Tuning a nanobody against a Microcystis transposase zinc-finger protein

The target was the transposase IS204/IS1001/IS1096/IS1165 zinc-finger domain-containing protein from Microcystis.

Target sequence, possibly a single domain: MWINFDQLLDLPNVTVVNYQKIAQTIFLKLALLNETIECPNCHQTLDRINHTEYNLVRDLSILGNRVYLEVPRRQFHCQKCQKYISERLSFMRLRQHHTIRLYIERGGRPSQPWSEKTAS

Starting nanobody, numbered sequentially rather than by an antibody scheme: QVQLQESGGGLVQPGGSLRLSCTASESNIRIHRMGWYRQISGKERELVARIQVRNGRLDYSDSVKGRFTITRDNTKNTVYLQMNSLKRGDTAVYYCNARLVYQPEVHTIWGQGTQVTVSS

Predicted complex (target, then binder):
């Protein structure tokens, strides 16, 4: 019986290409399904990947197991703008080590520059 | 290695119909997106119709909306393009395209193309 990790994660434009469970931790390796992005400056379609880096990103726990996503962080080249563009992913912010949904579960506020810990 | 097998092209009169089919050759794949592009002589390859497997979303170019219908057979890794009310401007080489997981990698695969000619 297969666990449909894609449906379980419900993240846009990703697919799980590998998983590993070590003790009480699950690691899910992601691949991105979109082949291009739009340049935020000139709106040209970008398809030339300059660099890909993988980061471990914490997500919501599954049945008491910690979950880490191995997320590809792609950098595209915009020839028109002569700039390198870091791909933004809707489920996490740049330079964060956790998903937005985990941040919210722990009392974080989307769009806030800081989090409040004193609310009761 | 995954290959796409196309069939159903040919010569047809204006107002006629054709049905294209495209089947992925391997059984151990997960298809995420599948459809057709076409290349009209002297022009760049353009999207005709595409289905996104996870949510069933259909994308059609404006030039074929209402005349072409894409469908998918989940059990056979096959998509069909029903082309009705064909016009001389539909004459092109039609290429099947798929975005799929053949573990451990995600691939974009193109078919060899099938000629569709609309002529009296």
């Amino acid at each position: 019986m297969w666990i449909n990790f894609d449906q379980l994660l419900d993240l846009p434009n990703v697919t799980v290409v590998n998983y590993q469970k070590i003790a009480q931790t699950i690691f899910l390796k992601l691949a991105l399904l979109n082949e291009t992005i739009e340049c935020p400056n000139c709106h040209q379609t970008l398809d030339r990947i300059n660099h890909t880096e993988y980061n471990l990103v914490r997500d919501l726990s599954i049945l008491g197991n910690r979950v880490y996503l191995e997320v590809p962080r792609r950098q595209f080249h915009c020839q028109k703008c002569q700039k390198y563009i870091s791909e933004r992913l809707s489920f996490m912010r740049l330079r964060q080590h956790h998903t937005i949904r985990l941040y919210i579960e722990r009392g974080g506020r989307p769009s806030q520059p800081w989090s409040e810990k004193t609310a009761s | 290695q995954v290959q796409l097998q196309e069939s159903g092209g040919g010569l047809v009169q204006p107002g006629g119909s054709l049905r294209l089919s495209c089947t992925a050759s391997e059984s151990n794949i997960r298809i995420h997106r599948m459809g057709w592009y076409r290349q009209i002589s002297g022009k760049e390859r353009e999207l005709v119709a595409r289905i996104q497997v996870r949510n069933g979303r259909l994308d059609y170019s404006d030039s074929v909306k209402g005349r072409f219908t894409i469908t998918r057979d989940n059990t056979k890794n096959t998509v069909y393009l029903q082309m009705n009310s064909l016009k001389r401007g539909d004459t092109a080489v039609y290429y099947c395209n798929a975005r799929l997981v053949y573990q451990p990698e995600v691939h974009t695969i193109w078919g060899q193309g099938t000629q569709v000619t609309v002529s009296s």

All structures and binding outcomes described here were computed, not measured.

The first trial put glutamate in place of the binder's Arg57, in CDR2: probably a neutral change, by prediction. Neither side chain held a steady contact with the target, which may explain why reversing the charge mattered little. The starting nanobody remained the parent sequence, the best design so far and the base for further replacements.

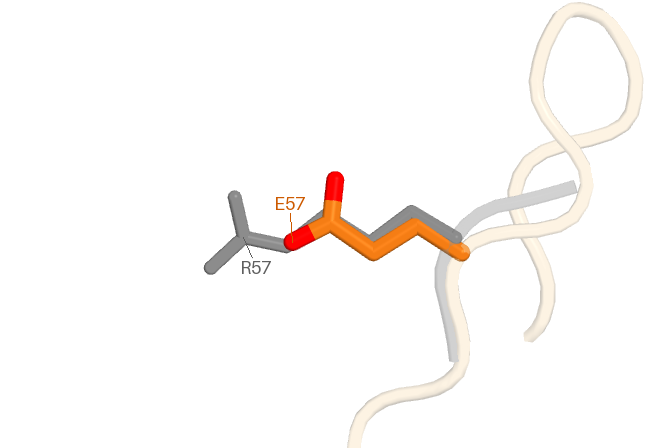
Glutamate in place of Arg57, with the old side chain gray and the new one orange; target residues, blue in close-ups, are too distant to appear here. Here and below, any dashes link polar atoms that lie close in one sampled model; the text goes by what most predictions agree on, which may be fewer bonds.

Per the model, histidine in place of Arg99, tyrosine in place of Val106 and arginine in place of Thr108, all in CDR3, greatly impaired recognition. Arg99 had formed a salt bridge with target Glu35 and hydrogen bonds to the target backbone at Leu32 and Leu33. Thr108 had also bonded to Glu35, while Val106 rested against target Ala31. The variant could not be placed reliably, and no single replacement could be blamed.

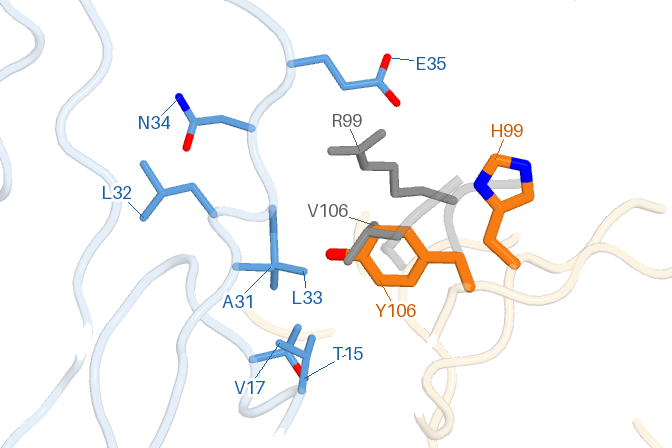
Tyrosine in place of Val106 and histidine in place of Arg99, near target Ala31, Leu33 and Glu35.

Consider valine in place of Ile29 in CDR1, with tyrosine in place of Pro104 and asparagine in place of Thr108 in CDR3, which left predicted binding about the same. Position 29 had no lasting target contact, and Asn108 preserved the hydrogen bond to target Glu35, though not the packing. Tyr104 met target Asn18 without evident net benefit.

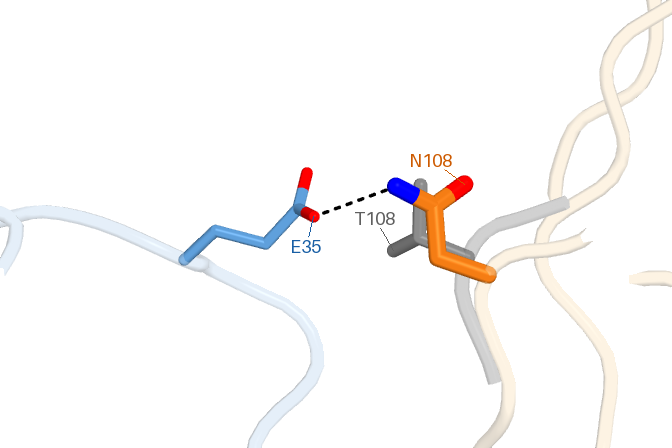
Asparagine in place of Thr108, beside target Glu35.

The variant with tyrosines in place of Arg30 (CDR1) and Arg54 (CDR2), and serine in place of Thr108, showed sharply reduced predicted binding. Arg30 had paired with the negative charge of target Asp6 and hydrogen-bonded to target Thr15 and the Val16 backbone. Arg54 had bonded to the backbone of target Leu11. Tyrosine cannot reproduce a salt bridge, but without a dependable modelled complex the cause stayed uncertain.

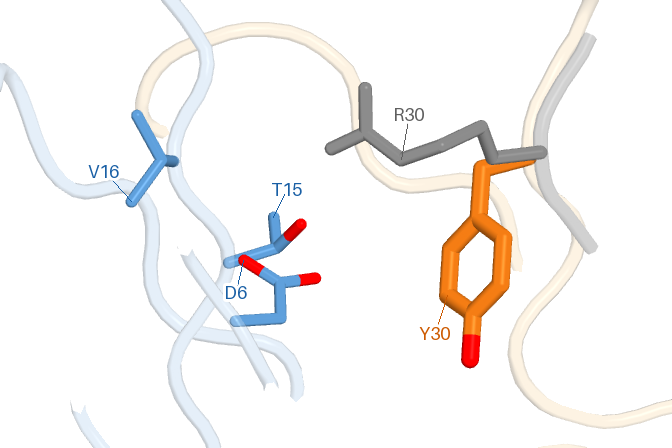
Tyrosine in place of Arg30, overlaid on the parent's pose near target Asp6, Thr15 and Val16.

The mutant with valine in place of Ile29, glycine in place of Gln52 (CDR2) and asparagine in place of Pro104 was expected to bind much as the parent sequence did. Gln52 had no stable contact to lose, and Asn104 only grazed target Val17 and Asn18. Elsewhere, binder Arg33 gained a hydrogen bond to the target backbone while Arg54 lost its own, perhaps an even trade.

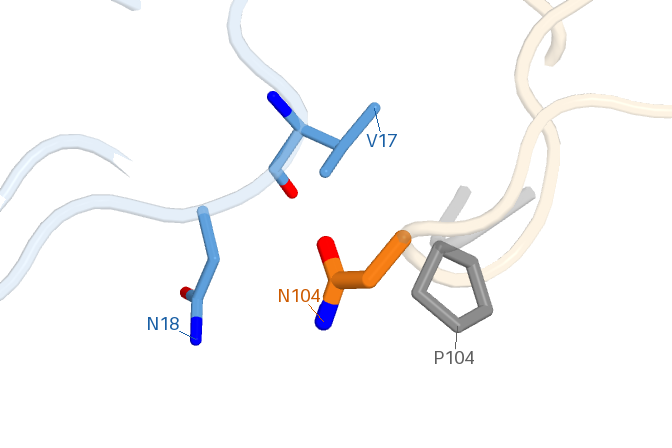
Asparagine in place of Pro104, near target Val17 and Asn18.

Swapping in asparagine in place of Arg30 left a far weaker predicted binder, with no trustworthy placement on the target. Asparagine can donate hydrogen bonds, but it is short and neutral, so it probably could not link target Asp6, Thr15 and Val16 as arginine had.

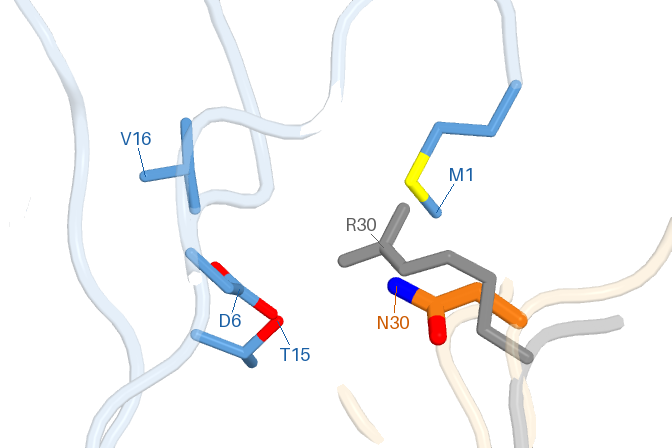
Asparagine in place of Arg30, near target Met1, Asp6, Thr15 and Val16.

At the same position came leucine in place of Arg30: a much worse binder, by prediction. Leucine offers neither a charge for target Asp6 nor side-chain hydrogen bonds, and the complex was again uncertain. Together, the polar and hydrophobic substitutes suggested that this site needed arginine's reach and charge.

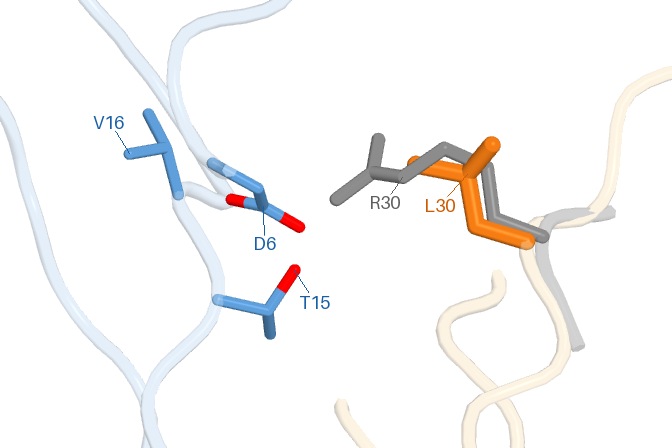
Leucine in place of Arg30, overlaid on the parent's pose near target Asp6, Thr15 and Val16.

Per the model, leucine in place of Arg30, arginine in place of His32 (CDR1) and histidine in place of Arg99 severely impaired recognition. His32 had hydrogen-bonded to target Thr15 and lain against it and Leu33. No reliable new contacts emerged, and since Leu30 alone had been damaging, the trial said little about its companions.

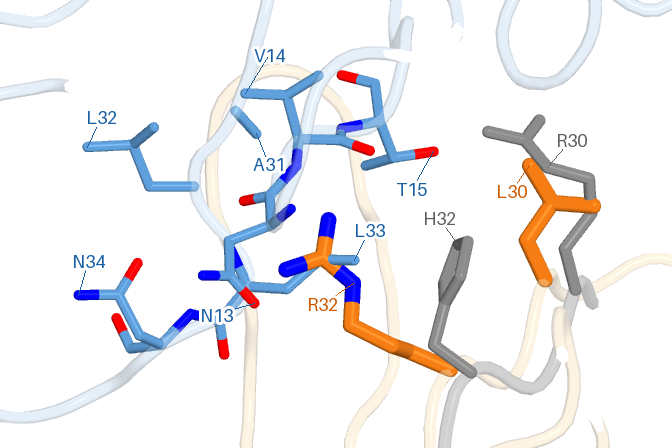
Leucine in place of Arg30 and arginine in place of His32, overlaid on the parent's pose near target Asn13, Thr15 and Leu33.

Consider alanine in place of His32, which greatly improved predicted binding. Alanine gave up the hydrogen bond to target Thr15 but still nestled against Thr15 and Leu33, and the nanobody shifted. Its Arg33 now bonded to the backbone of target Leu33, and its Gln52 reached target Pro12 and the Asn13 backbone, although Arg54 released target Leu11. The smaller side chain plausibly let neighboring residues settle into a better fit. This variant became the parent sequence.

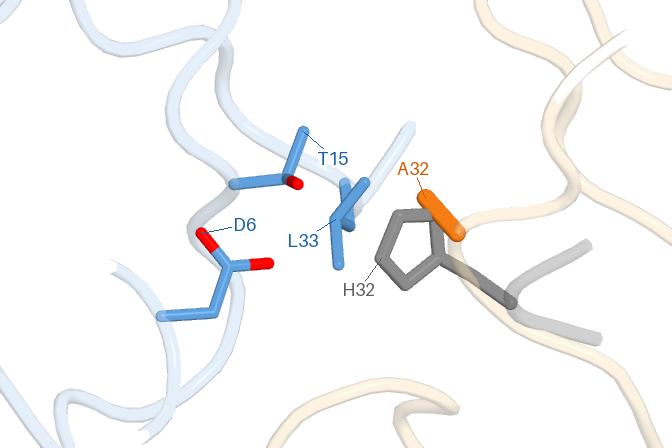
Alanine in place of His32, near target Asp6, Thr15 and Leu33.

The variant with histidine in place of Ala32, glycine in place of Gln52 and asparagine in place of Pro104 showed much poorer computed binding. Histidine regained its bond to target Thr15, but the nanobody moved again. Glycine erased Gln52's hydrogen bonds to the target backbone at Leu11, Asn13 and Val14, along with its packing. Both the restored bulk and the missing glutamine could have contributed.

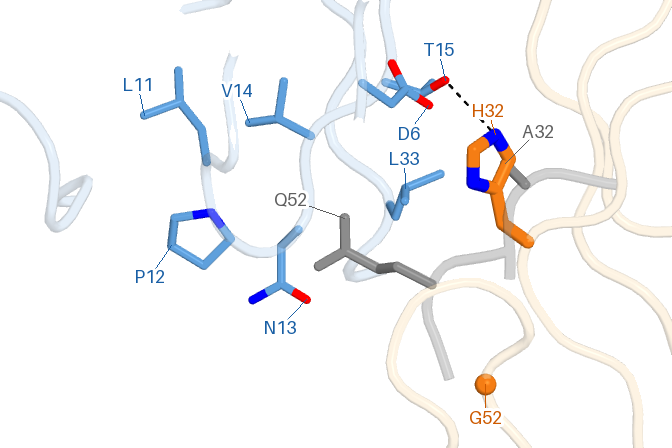
Histidine in place of Ala32 and glycine in place of Gln52, near target Leu11 through Thr15 and Leu33.

The mutant with histidine in place of Thr108 was expected to bind far less avidly than the parent sequence. Threonine had fitted against target Glu35 and hydrogen-bonded to it, whereas the mutant found no convincing bound arrangement. The larger ring may have crowded binder Arg99, which engaged the same glutamate.

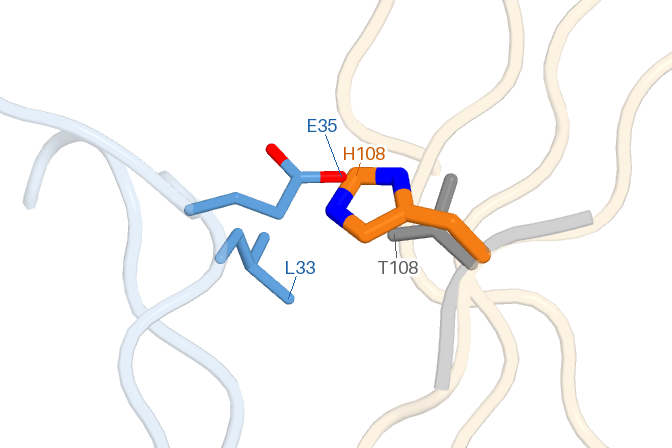
Histidine in place of Thr108, overlaid on the parent's pose near target Leu33 and Glu35.

Swapping in lysine in place of Arg54 made the nanobody a much weaker binder in the model. Lysine kept the backbone hydrogen bond to target Asn4 and the packing against Asn4 and Asp6, so local contacts did not explain the drop. Farther away, binder Arg33 lost its salt bridge to target Glu35.

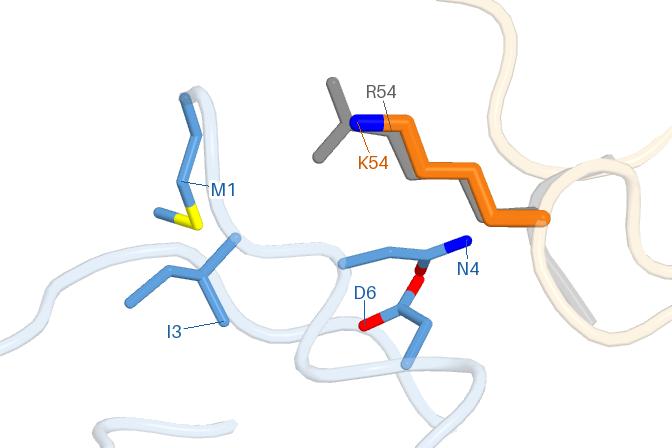
Lysine in place of Arg54, near target Met1, Ile3, Asn4 and Asp6.

Also in CDR2 came leucine in place of Arg57: probably a worse binder, by prediction. In this parent sequence, Arg57 lay along target Asp10, Leu11 and Pro12, with a salt bridge to Asp10 and a hydrogen bond to its backbone. Leucine retained only the Pro12 contact, apparently too little to repay the lost polar interactions.

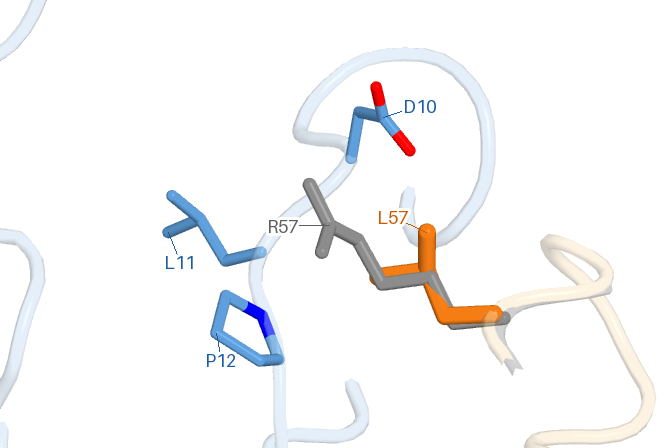
Leucine in place of Arg57, near target Asp10, Leu11 and Pro12.

Per the model, alanine in place of Arg99 left recognition essentially intact. It surrendered the salt bridge to target Glu35 and the bonds to the target's Leu32 and Leu33 backbone, and the salt bridges of binder Arg30 and Arg33 also lapsed. Removing a positive charge near target Arg74 may have compensated, as may new hydrogen bonds, including one from Arg33 to target Asn13. The parent sequence stayed unchanged.

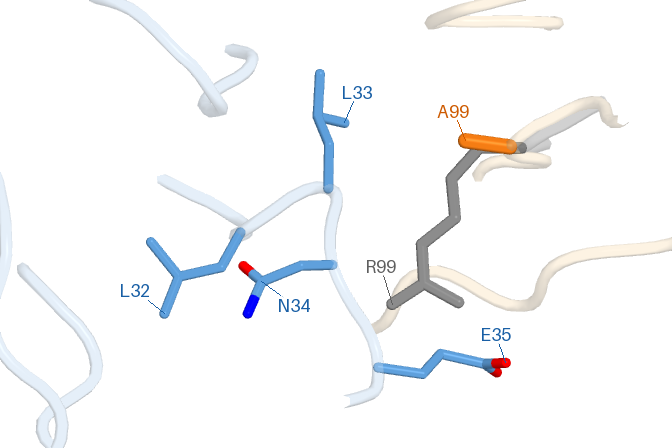
Alanine in place of Arg99, near target Leu32 through Glu35.

Consider asparagine in place of Thr108, which greatly worsened predicted binding. The hydrogen bond to target Glu35 survived, but the packing disappeared, and binder Arg33 and Arg99 lost contacts along that stretch. The same replacement had been tolerated in a combination made before Ala32 arrived, so its cost seemed to depend on its surroundings.

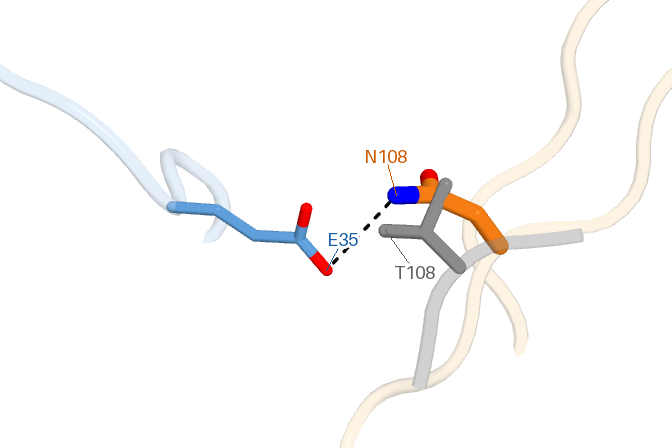
Asparagine in place of Thr108, beside target Glu35.

The variant with leucine in place of Arg57, alanine in place of Arg99 and histidine in place of Thr108 showed improved predicted binding, although none of these had helped alone. Leu57 now lay along target Asp10, Leu11 and Pro12. His108 leaned on target Glu35 and bonded to the backbone of target Leu33, formerly a partner of Arg99, suggesting that alanine had made room for the ring. Binder Arg33 exchanged its salt bridge for hydrogen bonds to target Asn13 and Asn34, and framework Glu44 bonded to target Thr45. All three replacements entered the parent sequence.

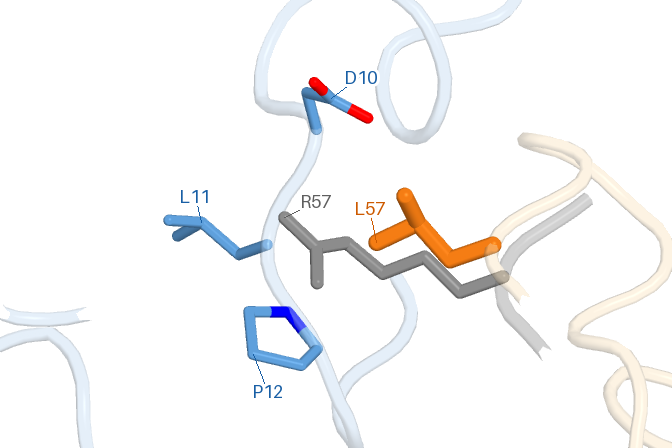
Leucine in place of Arg57, near target Asp10, Leu11 and Pro12.

The mutant with isoleucine in place of Leu57 was expected to bind more avidly than the parent sequence, and it was kept. Isoleucine covered the same target residues, Asp10 through Pro12, while binder Ala32 lost its packing against target Leu33. Branching closer to the backbone may have suited this loop, but the contacts alone did not explain the gain.

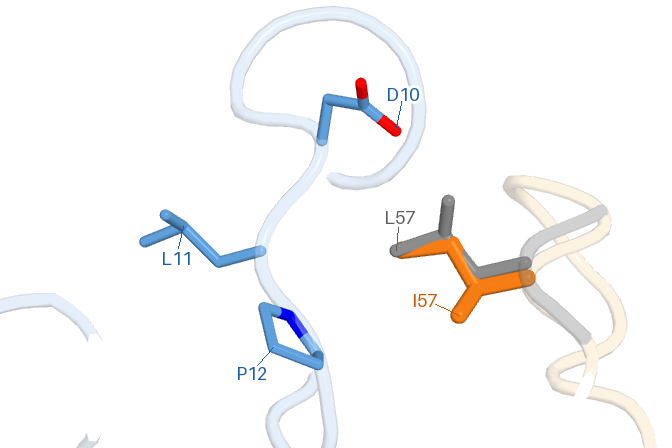
Isoleucine in place of Leu57, near target Asp10, Leu11 and Pro12.

The best design overall carried Ala32, Ile57, Ala99 and His108. Its interface was confidently modelled, and it was predicted to bind far better than the starting nanobody.

Final sequence: QVQLQESGGGLVQPGGSLRLSCTASESNIRIARMGWYRQISGKERELVARIQVRNGILDYSDSVKGRFTITRDNTKNTVYLQMNSLKRGDTAVYYCNAALVYQPEVHHIWGQGTQVTVSS

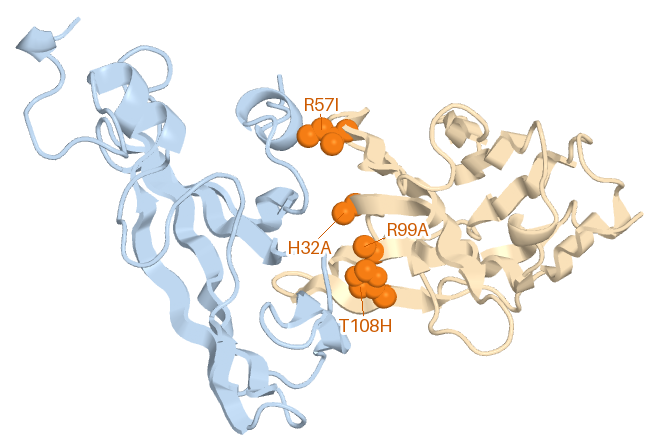
The final complex, with the target pale blue, the binder pale orange and the side chains that differ from the start as orange spheres.

For this target, the predictions favored a long, positive Arg30 reaching target Asp6, Thr15 and Val16, with a small Ala32 nearby. Polar binder residues supplied a hydrogen-bond network: Arg33 and Arg50 to target Asn13 and Asn34, and Gln52 and Asn55 to the target backbone around Leu11. Binder Val101 and Gln103 covered target Val17, and Val106 met target Leu33.

The predictions also favored a hydrophobic residue at position 57, preferably isoleucine, against the target's Asp10 to Pro12 loop, but that advantage appeared only alongside a small Ala99 and a hydrogen-bonding His108, so these were best treated as a set. They argued against replacing Arg30, putting lysine at 54, restoring His32 while removing Gln52, or putting histidine or asparagine alone at 108 while Arg99 remained.